Interviewer: The target is the TIM-barrel domain-containing protein of glycoside-hydrolase family GH114 from Leptotrichia wadei, possibly just one domain of it: MVLLNPKEFRDVDDFYNYLKNTDYDLLLIEPSHSGKYMTKEQIESLKRKKNGAKRIVIAYFSIGEAGGYRDFWKPEWKNKATRPSWIVGENPNWADDYIVKYWSPEWRKIVKDYQKRLDDMGVDGYMLDTVDTYYNFEVKSEKSGEIIN

The starting design is a 66-residue minibinder: EDELRRIVRRILEFLSLLDPNHNRIIIVPDRRGSDVSLVIVIHDRDSDEFELYVRYRGRLYTFRYR

Structure prediction before any mutation:
């Protein structure tokens, strides 16, 4: 099972046209490119393969960490001095991905707004990524002692 | 088994951020190489229950929550 990402395509419409011509029974996709999302009509079209068979469309949803490329991201958040306290810092393993206090009211609102966007597009479901972010807030050590947050 | 229960509890915590509205297919990949390989969540709108199907160390577990 592989996430299909539009990164190597010109725009979201080119990615859509590529997806239309695949034979996958389940599409696991990032539905946006450069801030533009697939339309409801495009998503509905993807729910059928070229041979007419049903297809399931699942959208990527980072529910635990914030992408700095997303529409909700404000440019001043990239600077530690102007970053709100609910954004902890950049994930050291994934460029432009930020660890957030996922329990904060600000993040909860962003999540609900993003869910509404995906629901309005008509996707069949979500792939919830970054649920493991809670490890960033736990004290845990098996070797030399505890790591304190 | 403590790891499994902790992971399921954390998944339920993240699910609570979502508006429950439809029978949605939810896939949760594991990013840390834990013994959980796949979680599928089905929301039954009529009963307002979540069914979780969790593969942990090659075995399938089923959980039901409200």
């Amino acid at each position: 099972m592989v996430l299909l990402n539009p990164k190597e395509f010109r725009d979201v419409d080119d990615f859509y046209n590529y997806l239309k011509n695949t034979d996958y029974d389940l599409l696991l996709i990032e539905p946006s490119h450069s801030g533009k999302y697939m339309t409801k009509e495009q998503i509905e079209s993807l729910k059928r393969k070229k041979n007419g068979a049903k297809r399931i469309v699942i959208a990527y949803f980072s529910i635990g960490e914030a992408g700095g490329y997303r529409d909700f991201w404000k440019p001043e958040w990239k600077n530690k001095a102007t970053r709100p306290s609910w954004i902890v810092g950049e994930n050291p393993n994934w460029a432009d991905d930020y660890i957030v206090k996922y329990w904060s009211p600000e993040w909860r609102k962003i999540v609900k707004d993003y869910q509404k966007r995906l629901d309005d597009m008509g996707v069949d479901g979500y792939m919830l990524d970054t649920v493991d972010t809670y490890y960033n807030f736990e004290v845990k050590s098996e070797k030399s002692g505890e790591i304190i947050n | 088994e403590d790891e499994l229960r902790r992971i399921v509890r954390r998944i339920l915590e993240f699910l609570s951020l979502l508006d429950p509205n439809h029978n949605r297919i939810i896939i949760v990949p594991d990013r840390r190489g834990s013994d959980v390989s796949l979680v599928i969540v089905i929301h039954d709108r009529d009963s307002d229950e979540f069914e979780l199907y969790v593969r942990y160390r090659g075995r399938l577990y089923t959980f039901r929550y409200r």

Where do they meet?

Designer: Every structure and outcome here is a computer prediction, with no measurement of binding behind it. The binder's first strand pairs with the target's backbone at D124, Y126 and L128. Its first helix and the following loop set F14, L17 and L18 around target I63. Salt bridges link binder R10, D19, R24 and R31 to target E138, K112, D119 and D129, respectively.

Interviewer: The first step makes I25Q, I27V and V28D in that strand. What happens?

Designer: It scores below the start. The original binder residues touch target I56, I58, M1 and V131, and the variant cannot be placed reliably. Putting polar groups against these hydrophobic partners may be the cost.

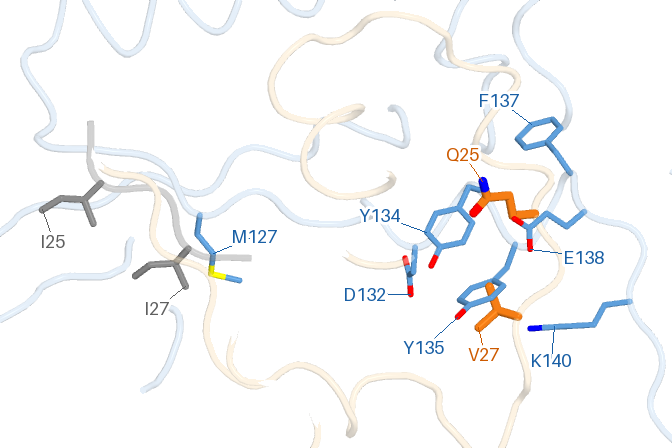
I27V and I25Q laid onto the earlier design's pose, with old side chains gray, new ones orange, and target residues including M127, D132 and Y134 blue. Only one of the repeated predictions is pictured each time, with dashes for its possible hydrogen bonds; the text goes by what most predictions agree on, which may be fewer bonds.

Interviewer: What about F14Y, D19A and V28I?

Designer: Predicted binding is about the same. On the helix, Y14 keeps target I63, Y102 and V131 and hydrogen-bonds to the backbone of T133 and Y134. Binder I28 adds target L128, while A19 loses the salt bridge to K112. Gains and losses may cancel, and the edits are not kept.

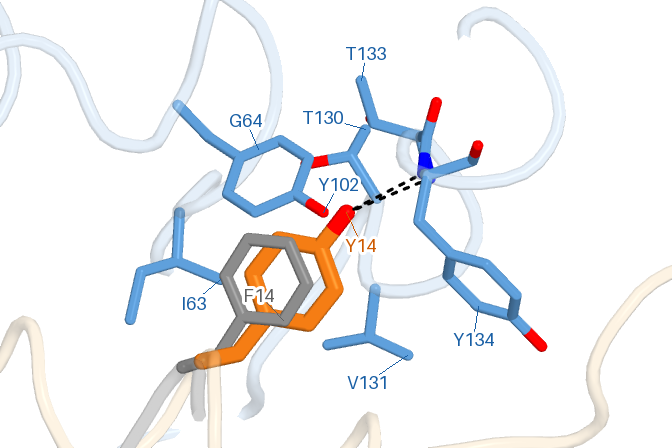
F14Y with target I63, Y102, V131, T133 and Y134.

Interviewer: And I25W alone?

Designer: It scores level with the start, which stays. Tryptophan keeps target I58, loses I56 and preserves the backbone bonds to D124 and Y126. Strand pairing may matter more here than the side chain.

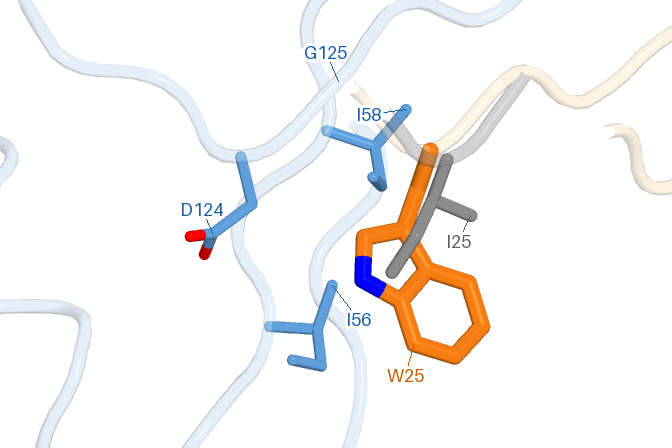
I25W beside target I56, I58 and D124.

Interviewer: How do R6F and R10F in the helix fare with R32N in a loop?

Designer: They are expected to hurt. Binder R6 has no stable partner, but R10 pairs with target E138, and R32 lies against target D132 and Y135. The new arrangement is uncertain, though removing positive charges near this acidic patch could explain the drop.

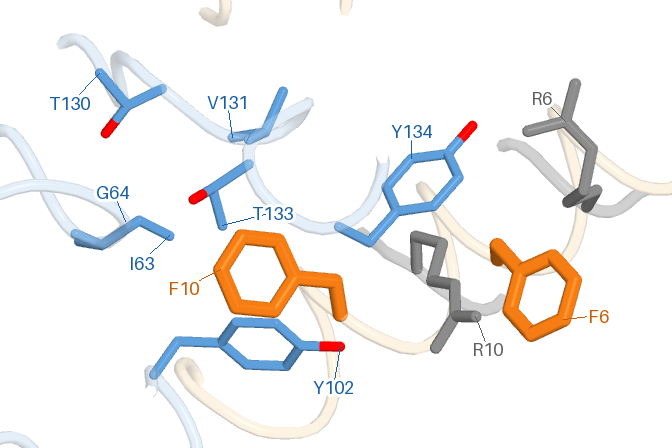
R10F and R6F with target Y102, V131, T133 and Y134.

Interviewer: What does R32A do by itself?

Designer: It makes no real difference and is not kept. Alanine gives up the contacts with target D132 and Y135, so those appear dispensable.

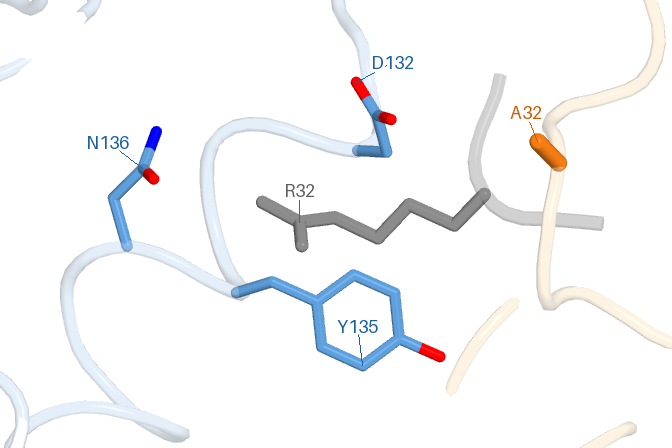
R32A near target D132, Y135 and N136.

Interviewer: Next come F14L, D19P, R24K and I27F.

Designer: That is a far poorer predicted binder, with no dependable placement. Leucine may underfill the space binder F14 occupies among target I63, Y102 and V131. Proline constrains the loop and cannot pair with target K112. This step cannot apportion blame among the four edits.

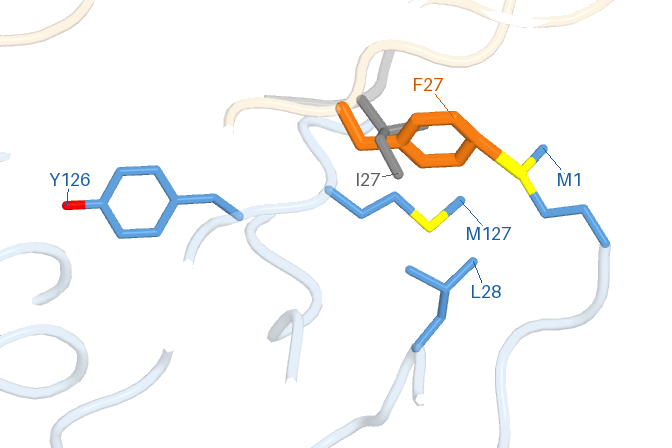
I27F with target M1, L28, Y126 and M127.

Interviewer: And R10H, N23Y and R24H?

Designer: They score about even with the start, so it stays. Binder H10 still touches target Y134 and holds E138 by a hydrogen bond instead of a salt bridge. In the loop, H24 loses target D119 and Y126, but Y23 picks up Y126, perhaps compensating.

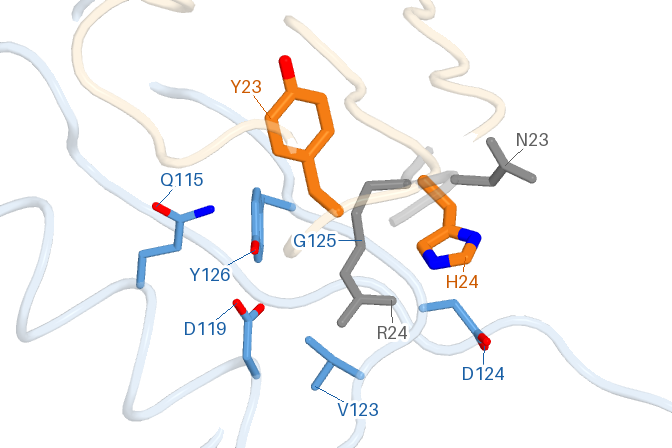
R24H and N23Y near target D119, D124 and Y126.

Interviewer: What comes of L17E, I25L, I26V and R31H?

Designer: The variant scores below the start. Originally, binder L17 meets target I63 and R108, I25 and I26 cover hydrophobic target residues including I58 and L128, and R31 pairs with target D129. The new contacts are unresolved; a charge beside target I63 or looser strand packing might be responsible.

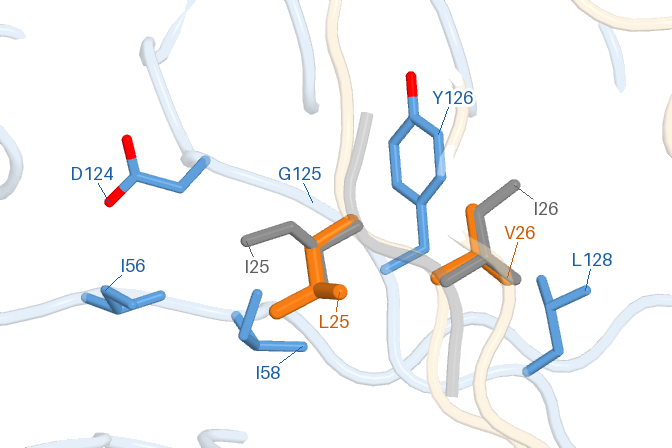
I25L and I26V with target I56, I58, Y126 and L128.

Interviewer: Then R10M, D19L, V28W and R32H?

Designer: Together they make a poorer predicted binder whose position is unclear. The edits remove the charges that pair with target E138 and K112, and tryptophan may be too bulky where valine meets target V131.

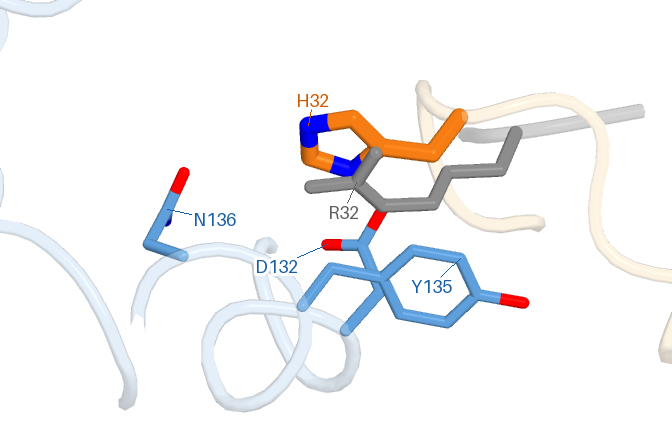
R32H beside target D132, Y135 and N136.

Interviewer: R6M, F14Y, L15F and L17T all sit in the first helix. How do they do?

Designer: They are expected to hurt badly, and no trustworthy complex emerges. F14Y is tolerated in the second step, so suspicion falls on the other edits or the combination. Threonine shortens the side chain reaching target I63 and R108, while phenylalanine adds bulk where binder L15 only grazes target L128.

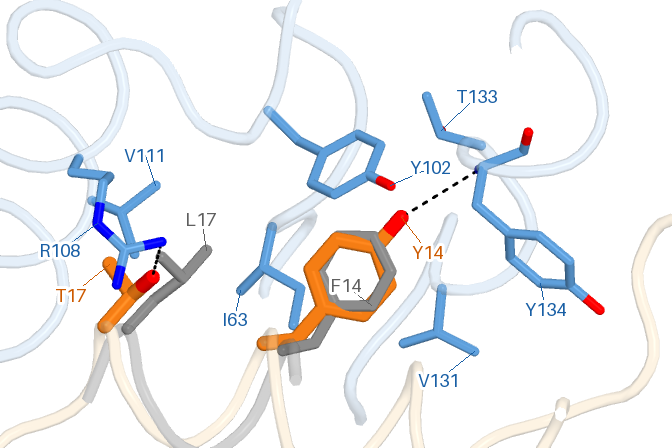
F14Y and L17T with target I63, Y102, R108 and V131.

Interviewer: What about F14R alone?

Designer: It scores far below the start. The original ring nestles among target I63, G64, Y102, V131 and T133, and with arginine the binder has no reliable placement. This largely nonpolar pocket probably suits an aromatic ring much better than a flexible, charged chain.

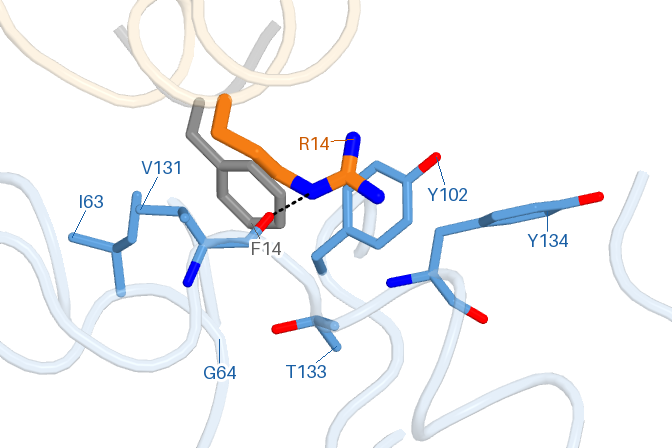
F14R among target I63, G64, Y102, V131 and T133.

Interviewer: And R10Y, L17Q, V28L and R32I?

Designer: This set is expected to hurt, leaving the start as the best design so far. Tyrosine cannot keep the salt bridge to target E138, and glutamine replaces the leucine beside target I63 with something polar. Either could matter, but the new contacts are too uncertain to tell.

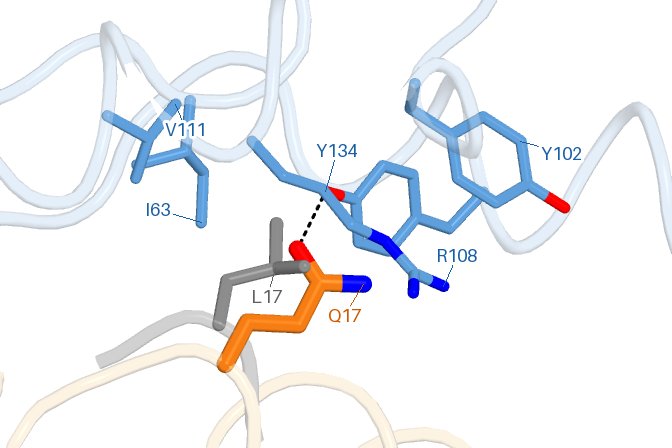
L17Q near target I63, R108 and V111.

Interviewer: What does R24K do alone, in the loop before the strand?

Designer: It scores above the start and becomes the best design so far. Lysine keeps the salt bridge to target D119 and the contact with Y126, and adds G125. Its slimmer tip may fit more closely. The same edit is part of the much poorer sixth step, so a group can conceal a useful change.

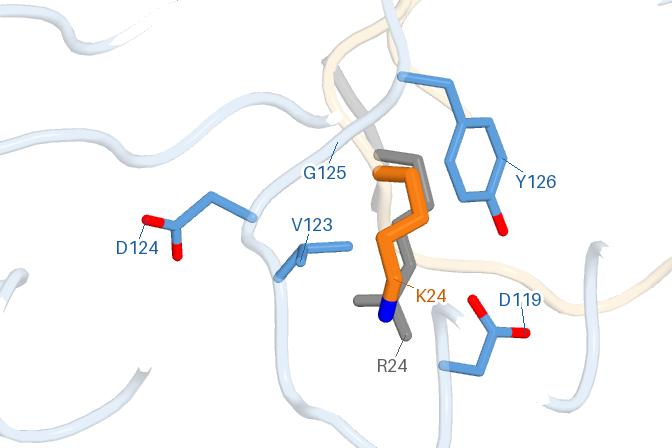
R24K with target D119, G125 and Y126.

Interviewer: On that design, what about P29V, just past the strand?

Designer: Predicted binding is essentially unchanged, so proline stays. Valine still rests on target M127 and, having the backbone NH that proline lacks, gains a hydrogen bond with target L128. That bond alone does not appear to be enough.

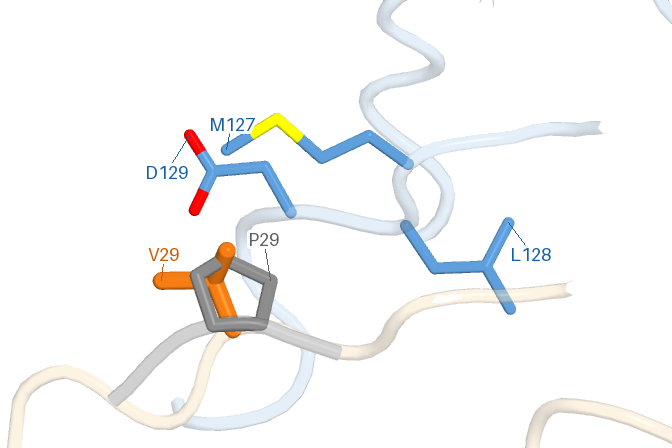
P29V beside target M127, L128 and D129.

Interviewer: How about the loop edits D19E, N23D and R31Q?

Designer: They give a better predicted binder, and all three carry forward. Binder E19 keeps the links to target K112 and Q115, and position 23 still only brushes target D124. Q31 gives up target W94 and the D129 salt bridge. Elsewhere, binder I27 gains target M127, I25 loses target I56 and I58, and K24 touches target D119 without a salt bridge. These contacts do not explain the gain.

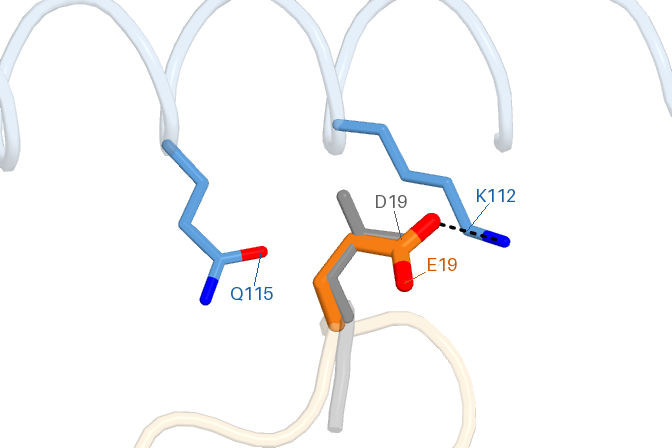
D19E with target K112 and Q115.

Interviewer: And adding I27F, P29M, D30Y and H43Y?

Designer: That is expected to help, and the edits are kept. Binder F27 retains its backbone pairing and target M1 and M127, and also reaches target L26 and I58. M29 keeps target M127, adding D129 and a backbone bond with L128. Y30 lies against target Y134 and hydrogen-bonds to it, where aspartate has no lasting partner. Binder position 43 makes no stable contact either way, and K24 regains its salt bridge. Fuller packing plausibly contributes, but no single edit can take the credit.

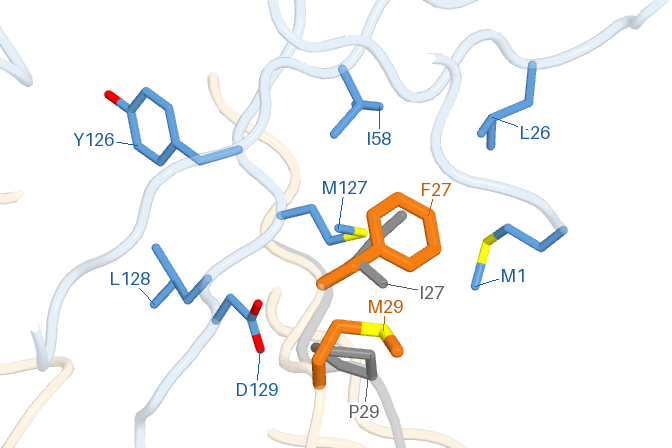
I27F and P29M with target M1, L26, I58, M127, L128 and D129.

Interviewer: Which design is best overall?

Designer: The one carrying D19E, N23D, R24K, I27F, P29M, D30Y, R31Q and H43Y, which scores far above the start and has a confidently predicted interface: EDELRRIVRRILEFLSLLEPNHDKIIFVMYQRGSDVSLVIVIYDRDSDEFELYVRYRGRLYTFRYR

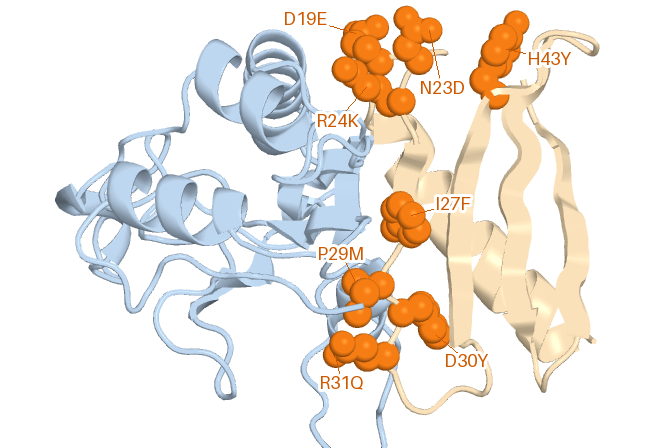
The whole final complex, with the target pale blue, the binder pale orange and side chains that differ from the start as orange spheres.

Interviewer: So what does this target want from a binder?

Designer: The predictions favor a strand paired through binder positions 25 and 27 to target D124, Y126 and L128, with hydrophobic side chains along it. They also favor an aromatic ring at binder 14, with leucines at 17 and 18 around target I63. Lysine is preferred to arginine at binder 24, facing target D119. Binder F27, M29 and Y30 are favored as part of a group, as are E19, D23 and Q31. The salt bridges from binder 10 and 19 seem negotiable, 25 accepts tryptophan, and 32 can shrink to alanine.

The clearest thing to avoid is arginine at binder 14. Polar residues at 17, and aspartate or tryptophan at 28, also look unfavorable, though that evidence comes only from combined edits.